# Side-chain swaps in a minibinder against a LytTR-type domain

The target was an HTH LytTR-type domain-containing protein from Bacteroidales.

Target sequence: MPRLCINSRDELIIIDLEKVAYLRAQGNYTEVMYIEGQSLLLTLGLSRLETMIRDSMPKDRPGIFARMGRSLIINQRYLTRISVLNQKLTLSDRGKNAYSLSVPKDLLKGYKKAIAQAFASSAK

Starting binder sequence: MVEALLYLQRYFTPEERDEAYDAFEEASSADGSEEAKRRFRRVLERLGRRHLTREERERYGLDQ

In silico complex, binder last:
């Protein structure tokens, strides 16, 4: 189970990546949203965190996190819906928790196509 | 081009990400010019040559 350790002067924070729904940039901070609804605000930038996540994951496999523009990283294990018309994607545990996130339309179109192609390829 | 961006971005440095998304945003704006779209393509082609195999570049239309 991959975990991040964020060690600062006054705090040590351990993050269970499988429980993270998304990470979102907020100025000089990054919001880490857990699928269960708790959030955490980190003083690290989103790109720095993306590198740390990538380094903590097996390199011979596709990562479960996908960058959705400059300010958003999603956990693809929770992806349940893409609506290009509404410019939203939905992350859900298929229970009590769901998150609707705005993504630029052209980016969302490309992502929807890539996901559909991945499923089509696996059918053979 | 956006499918190429989504695949290629796994290899980006922070500087490459900023460059690629700056170009994407200009190409996608309501006032996006044909010049902005050509620049976005050229940025992705250059980053594809740096990070991808020839086969991957052909698959994503980045083989210039």
């Amino acid at each position: 189970m991959p975990r991040l350790c964020i060690n600062s002067r006054d705090e040590l924070i351990i993050i269970d990546l499988e429980k993270v729904a998304y990470l979102r940039a907020q100025g000089n901070y990054t919001e880490v949203m857990y699928i269960e609804g708790q959030s955490l605000l980190l003083t690290l930038g989103l790109s720095r965190l993306e590198t740390m996540i990538r380094d903590s994951m097996p390199k011979d496999r596709p990562g479960i996190f996908a960058r959705m523009g400059r300010s958003l990283i999603i956990n693809q294990r929770y992806l349940t819906r893409i609506s290009v018309l509404n410019q939203k994607l939905t992350l859900s545990d298929r229970g009590k928790n769901a998150y609707s996130l705005s993504v630029p339309k052209d980016l969302l179109k490309g992502y929807k196509k890539a996901i559909a192609q991945a499923f089509a390829s696996s059918a053979k | 081009m956006v499918e190429a961006l989504l695949y290629l971005q796994r290899y980006f440095t922070p500087e490459e990400r900023d460059e690629a998304y700056d170009a994407f945003e200009e190409a996608s704006s309501a006032d996006g010019s044909e010049e902005a779209k050509r620049r976005f393509r050229r940025v992705l082609e250059r980053l594809g040559r740096r990070h991808l195999t020839r086969e991957e570049r052909e698959r994503y239309g980045l083989d210039q």

All structures and binding outcomes were computed, and none was tested experimentally.

## Arginine 10 to leucine, arginine 17 to glutamine, glutamate 25 to aspartate

In the starting binder, the first baseline, Arg10 on helix 1 grazed target Arg54. On helix 2, Arg17 lay against target Arg67 and formed a salt bridge with Glu50, while Glu25 paired with target Arg70. The swaps reduced predicted binding. The mutant could not be placed reliably, perhaps because its salt bridges were weakened.

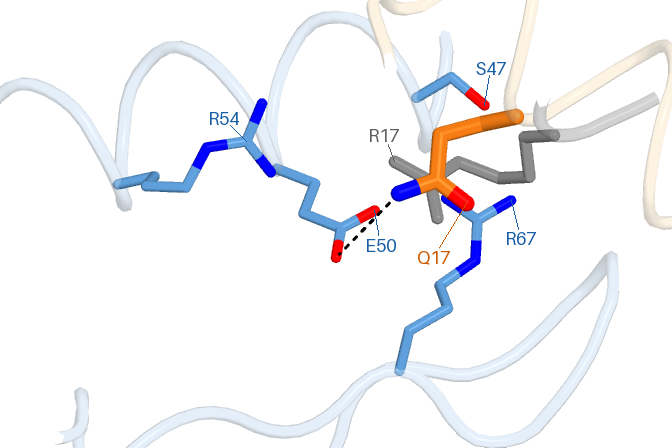
Arginine 17 to glutamine, with the old side chain gray, the new one orange, and target Ser47, Glu50, Arg54 and Arg67 blue. Only one of the repeated predictions is pictured each time, with dashes for its possible hydrogen bonds; the text follows the consensus of the predictions, so the two can differ.

## Glutamine 9 to aspartate, tyrosine 21 to tryptophan

Gln9 on helix 1 hydrogen-bonded to the backbone of target Arg67. Tyr21 on helix 2 did likewise with target Gly69 and touched Arg70 and Leu107. Predicted affinity rose, and this mutant became the baseline. Both hydrogen bonds disappeared, but Asp9 stayed against target Arg67, and Trp21 extended its packing to that residue. The broader ring may have covered this patch better, although neither swap was tested alone.

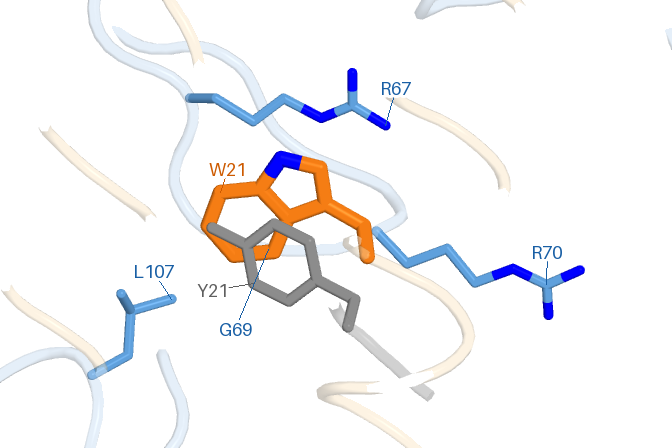
Tyrosine 21 to tryptophan, with target Arg67, Gly69, Arg70 and Leu107.

## Glutamate 3 to lysine, phenylalanine 24 to leucine

Glu3 on helix 1 rested on target Gly110 and paired with Lys113, while Phe24 on helix 2 contacted target Leu107. The swaps were predicted to be strongly deleterious. No dependable binding geometry emerged. Repulsion between Lys3 and target Lys113 was a plausible cause, as was the loss of aromatic packing.

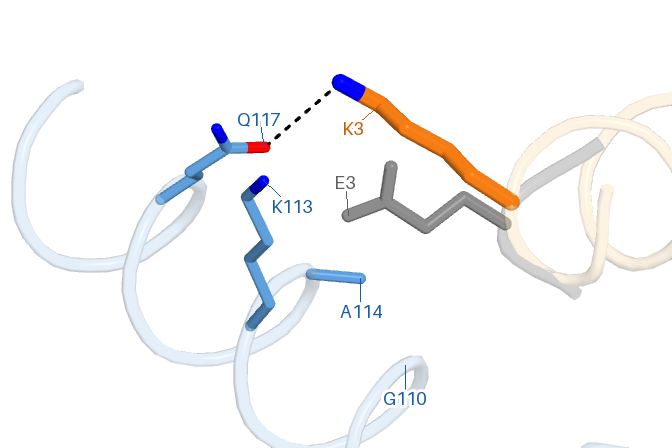
Glutamate 3 to lysine, near target Gly110, Lys113, Ala114 and Gln117.

## Aspartate 9 to glutamine, arginine 10 to alanine, phenylalanine 12 to leucine

Asp9 touched target Arg67 near the like-charged Glu50, and the Arg10 backbone hydrogen-bonded to target Arg54. Phe12, in the loop between helices 1 and 2, brushed target Thr51. The calculation disfavored this mutant. Gln9 kept the packing, Ala10 kept the backbone bond and Leu12 stayed peripheral, so their contacts did not explain the decline.

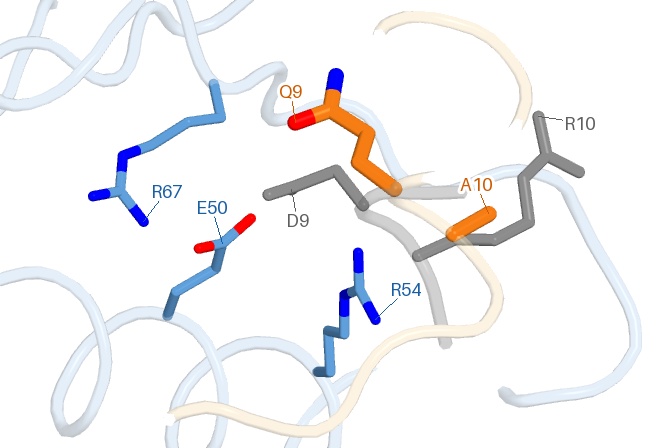
Aspartate 9 to glutamine and arginine 10 to alanine, with target Glu50, Arg54 and Arg67.

## Phenylalanine 12 to leucine, serine 28 to histidine

Phe12 only skimmed target Thr51, and Ser28 on helix 2 had no stable partner in the baseline. Predicted binding improved greatly, and both swaps were carried forward. His28 now packed against target Asp106, whereas Leu12 remained marginal. The longer reach of histidine seemed the likelier explanation, though an effect on the loop could not be excluded.

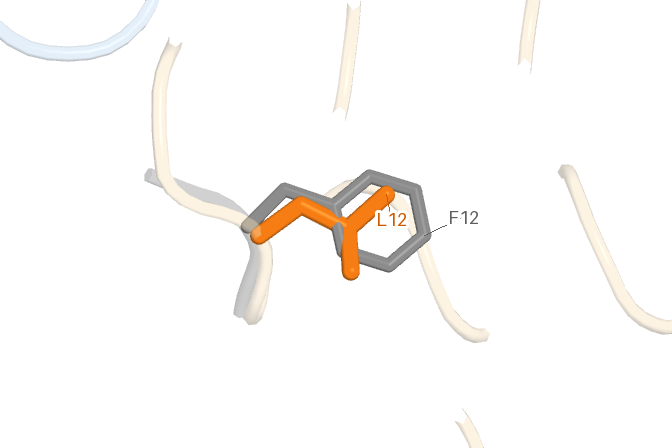
Phenylalanine 12 to leucine, with no target residue near enough to draw.

## Valine 2 to alanine, aspartate 9 to glutamine

Val2, at the start of helix 1, sat against target Asp106 and Leu107, and Asp9 against target Arg67. Predicted affinity fell sharply. Ala2 kept the same neighbors and Gln9 regained its bond to the target backbone, but helix 2 lost packing with target Ser47, Arg48 and Arg70. Less nonpolar bulk at position 2 or the missing charge at position 9 may have altered the binder's seating.

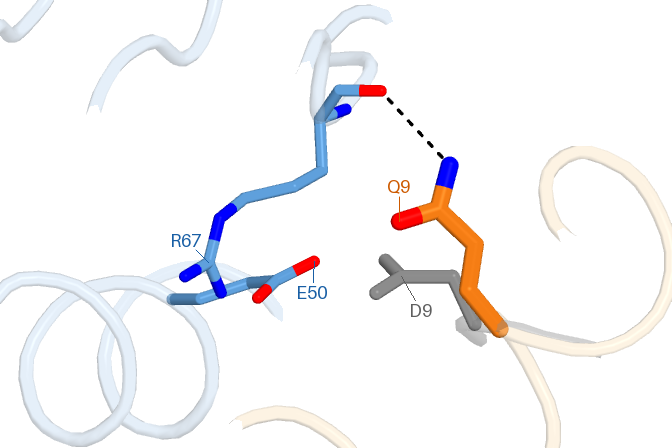
Aspartate 9 to glutamine, beside target Glu50 and Arg67.

## Glutamate 3 to arginine, proline 14 to tryptophan, aspartate 22 to leucine

Glu3 and Asp22 formed salt bridges with target Lys113 and Arg70, respectively. Pro14, at the start of helix 2, touched target Ser47 and Arg48. These swaps were predicted to impair binding severely. The new residues retained the packing and Arg3 hydrogen-bonded to target Gln117, but both bridges vanished. Removing acids from a basic surface probably outweighed a new bridge from Glu25 to target Arg70.

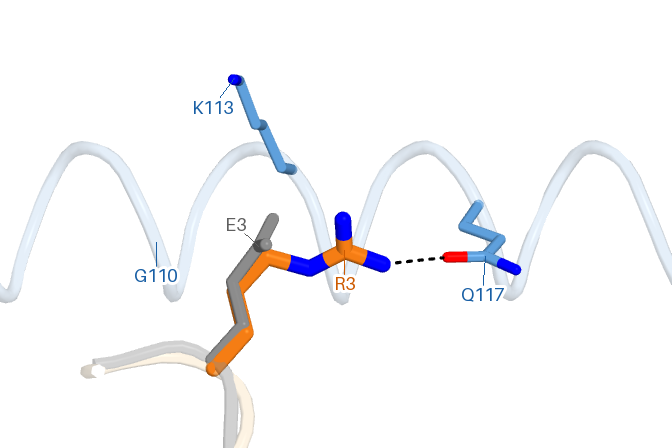
Glutamate 3 to arginine, with target Gly110, Lys113 and Gln117.

## Tyrosine 11 to phenylalanine, arginine 17 to alanine, glycine 32 to alanine

Tyr11 on helix 1 and Gly32 in a loop made no lasting target contact. Arg17 hydrogen-bonded to target Ser47 and Thr51 and paired with Glu50, but lay near the target's Arg54 and Arg67. The mutant was favored by the calculation and became the baseline.

Ala17 hardly reached the target, and Phe11 and Ala32 remained outside the interface. Asp9 gained a backbone hydrogen bond to target Arg54, and Pro14 gained packing on target Thr51. Removing a bulky cation near two target arginines may have allowed a closer fit, although the other swaps could have helped through the fold.

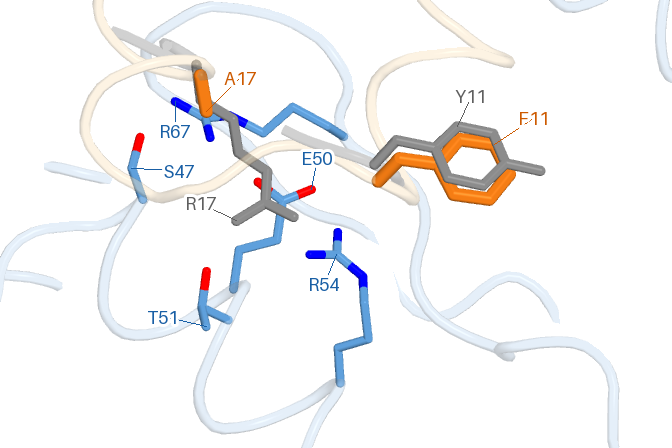
Arginine 17 to alanine and tyrosine 11 to phenylalanine, with target Ser47, Glu50, Thr51, Arg54 and Arg67.

## Glutamate 3 to glutamine, histidine 28 to tyrosine

Glu3 lay across target Gly110 and bridged to Lys113, while His28 contacted target Asp106. Predicted binding was essentially unchanged, and the baseline was retained. Both new residues preserved the packing, and Gln3 traded the salt bridge for a hydrogen bond to target Gln117. This suggested that a neutral polar side chain of equal length could serve at position 3.

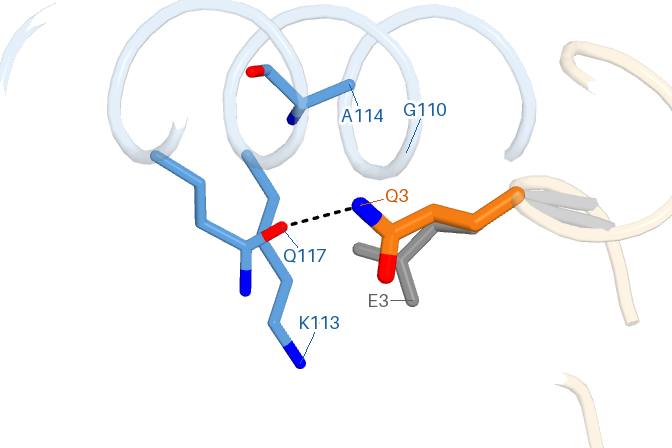
Glutamate 3 to glutamine, near target Gly110, Lys113, Ala114 and Gln117.

## Aspartate 9 to glutamate, aspartate 18 to isoleucine, glutamate 25 to lysine

Asp9 now formed a salt bridge with target Arg54. Asp18 on helix 2 hydrogen-bonded to target Ser47 and paired with Arg70, which binder Glu25 also touched. The calculation strongly disfavored the mutant and gave no reliable complex. Losing two acids and adding a lysine around target Arg70 likely turned attraction into repulsion.

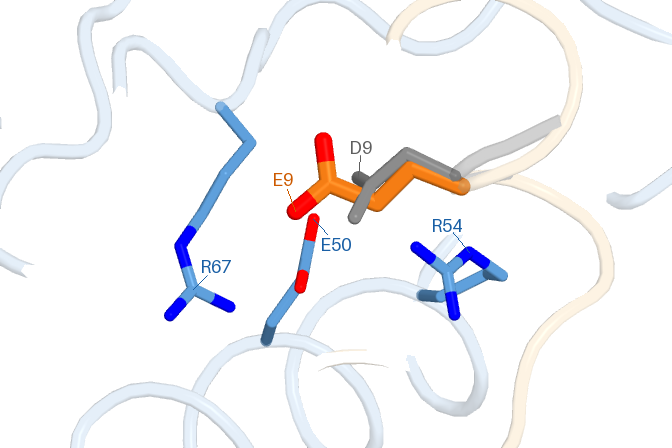
Aspartate 9 to glutamate, overlaid on the baseline pose, with target Glu50, Arg54 and Arg67.

## Leucine 6 to methionine, proline 14 to glutamate, tryptophan 21 to histidine

Leu6 on helix 1 contacted target Leu107 and Tyr111, and Pro14 met target Ser47, Arg48 and Thr51. Trp21 covered target Arg67, Gly69, Arg70 and Leu107. Predicted binding was greatly reduced. The mutant's placement was uncertain. Histidine may have been too small and polar for the tryptophan site, but either other swap could have contributed.

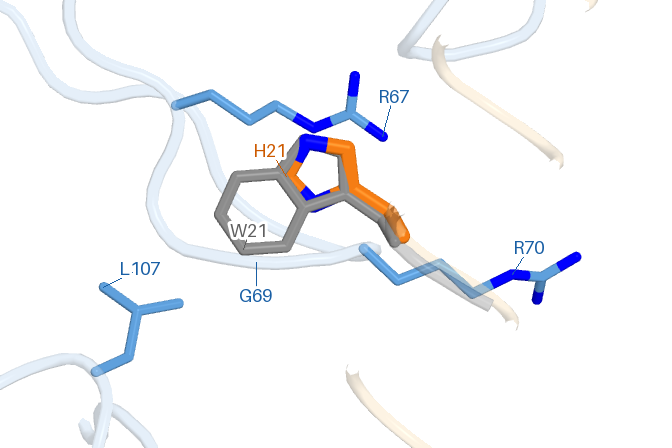
Tryptophan 21 to histidine, with target Arg67, Gly69, Arg70 and Leu107.

## Valine 2 to arginine, threonine 13 to glutamine, tryptophan 21 to glutamine

Val2 and Trp21 both rested on target Leu107, while Thr13 in the loop grazed target Thr51. A steep fall in predicted affinity followed the swaps. No convincing bound arrangement was found, possibly because polar side chains had replaced much of the hydrophobic cover over that leucine.

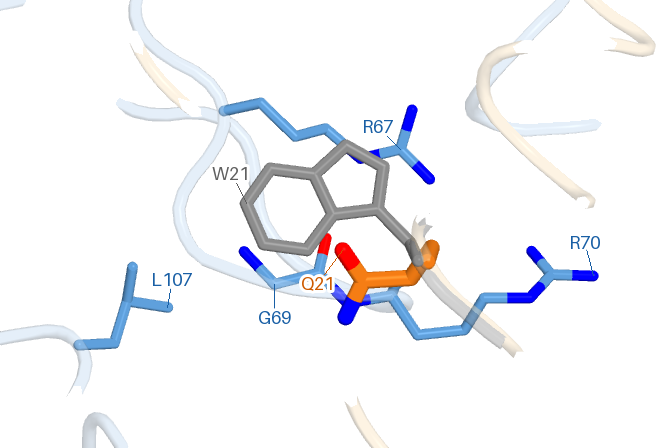
Tryptophan 21 to glutamine, overlaid on the baseline pose, with target Arg67, Gly69, Arg70 and Leu107.

## Proline 14 to threonine, phenylalanine 24 to tryptophan

Pro14 sat against target Ser47, Arg48 and Thr51, and Phe24 against target Leu107. This pair of swaps was predicted to be deleterious. Yet Thr14 added hydrogen bonding to target Thr51, and Trp24 reached target Pro104. The contacts did not account for the loss, though proline's rigidity may have suited the start of the helix.

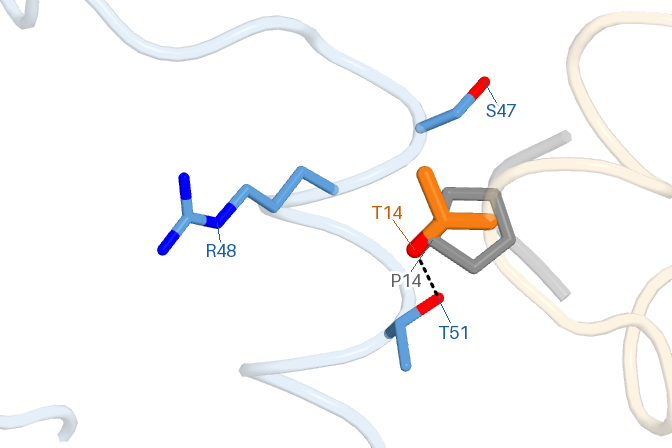
Proline 14 to threonine, beside target Ser47, Arg48 and Thr51.

## Valine 2 to glycine, aspartate 9 to arginine

Val2 touched target Asp106 and Leu107, and Asp9 paired with target Arg54. The swaps were predicted to impair binding markedly. Gly2 offered only a backbone hydrogen bond to target Asp106, while Arg9 lay on target Ala66 and Arg67 without engaging Arg54. Lost nonpolar packing and a positive charge among arginines were both likely costs.

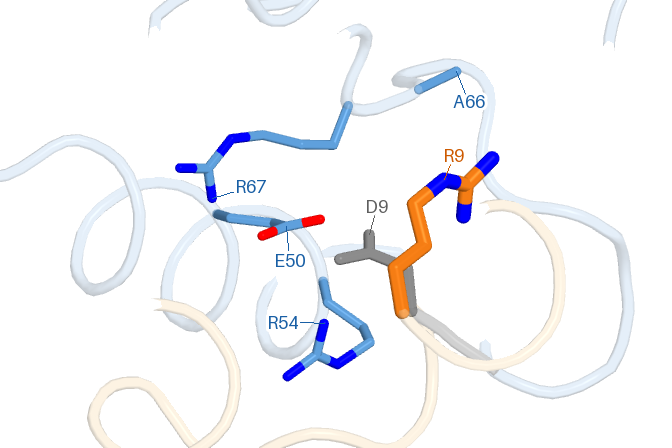
Aspartate 9 to arginine, with target Glu50, Arg54, Ala66 and Arg67.

## Leucine 6 to aspartate, aspartate 9 to asparagine

Leu6 occupied the hydrophobic patch at target Leu107 and Tyr111, and Asp9 bridged to target Arg54. Predicted affinity fell. Asp6 made no persistent contact, and nearby Glu3 lost its packing on target Gly110 and Lys113. Asn9 gave up the salt bridge but hydrogen-bonded to target Glu50. A short, charged residue at position 6 probably loosened this end of helix 1.

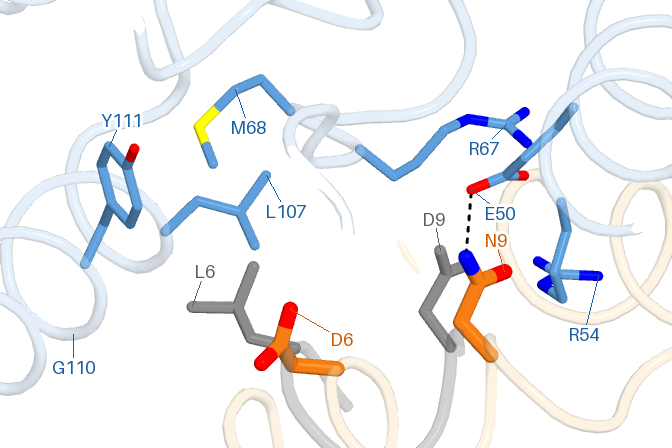
Aspartate 9 to asparagine and leucine 6 to aspartate, with target residues including Glu50, Arg54, Leu107 and Tyr111.

## Proline 14 to leucine, tryptophan 21 to glutamate

Pro14 met the target helix bearing Ser47, and Trp21 spanned the target surface between Arg67 and Leu107. The mutant was heavily disfavored by the calculation. It had no well-defined position on the target, suggesting that an acid could not stand in for the ring even beside arginines, though losing the proline may also have mattered.

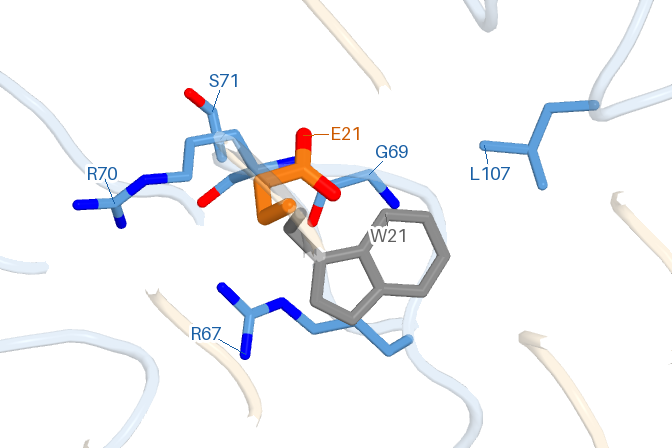
Tryptophan 21 to glutamate, overlaid on the baseline pose, with target Arg67, Gly69, Arg70, Ser71 and Leu107.

## Leucine 12 to phenylalanine, aspartate 18 to alanine, phenylalanine 24 to leucine

Leu12 brushed target Thr51 and Arg54, Asp18 engaged target Ser47 and Arg70, and Phe24 lay on target Leu107. Predicted binding was reduced. The Phe12 backbone hydrogen-bonded to target Arg54, but Ala18 and Leu24 made only glancing contact. Target Arg70 lost both its bridge to position 18 and its packing with binder Trp21, which plausibly contributed.

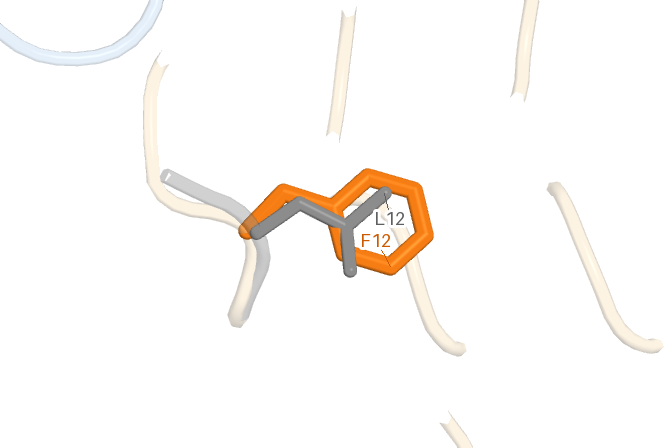
Leucine 12 to phenylalanine, with no target residue within drawing range.

## Valine 2 to phenylalanine, glutamate 3 to aspartate

Val2 contacted target Asp106 and Leu107, and Glu3 reached across target Gly110 to Lys113. The combination was predicted to be highly deleterious. Asp3 kept the charge but lost the salt bridge, apparently for lack of length. Phe2 retained valine's partners, though its bulk may explain why His28 lost contact with target Asp106.

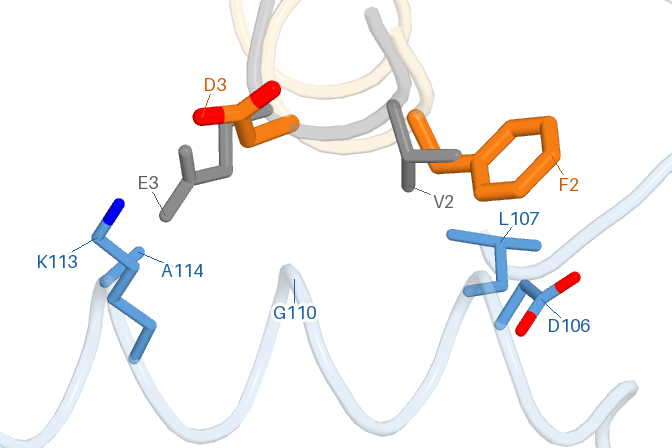
Valine 2 to phenylalanine and glutamate 3 to aspartate, with target Asp106, Leu107, Gly110, Lys113 and Ala114.

## Valine 2 to isoleucine, tryptophan 21 to leucine

Val2 and Trp21 shared target Leu107, with the ring also covering target Arg67, Gly69 and Arg70. Predicted affinity fell substantially, and no trustworthy complex was obtained. Because both swaps kept nonpolar character, size and shape seemed to matter, most plausibly the broad, flat face of tryptophan.

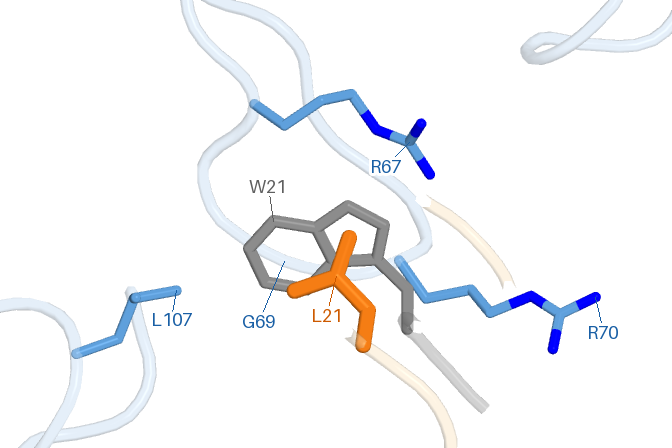
Tryptophan 21 to leucine, with target Arg67, Gly69, Arg70 and Leu107.

## The final design and what the predictions favored

The best design carried glutamine 9 to aspartate, tyrosine 11 to phenylalanine, phenylalanine 12 to leucine, arginine 17 to alanine, tyrosine 21 to tryptophan, serine 28 to histidine and glycine 32 to alanine. Its interface was modelled with confidence, and predicted binding was greatly improved over the start.

Final binder sequence: MVEALLYLDRFLTPEEADEAWDAFEEAHSADASEEAKRRFRRVLERLGRRHLTREERERYGLDQ

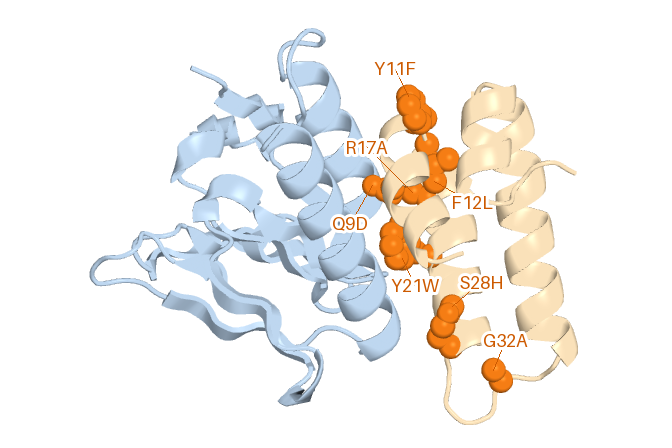
The final complex, with the target pale blue, the binder pale orange and side chains that differ from the start as orange spheres.

Since swaps always came in groups, preferences at single positions remained inferences. The predictions favored nonpolar cover around target Leu107, supplied by a compact Val2, an aliphatic Leu6 and the aromatic Trp21 and Phe24. Around this core they favored acids facing basic residues: Asp9 at target Arg54, Asp18 and Asp22 at target Arg70, and Glu3 at target Lys113, where glutamine was also tolerated. Pro14 and a ring at position 28 held the edges, with a small residue at position 17.

The calculation disfavored mutants that replaced Trp21 or Pro14, resized Val2, put a charge at position 6, shortened Glu3, stripped acids from around target Arg70, or set positive side chains against the target's arginines and Lys113.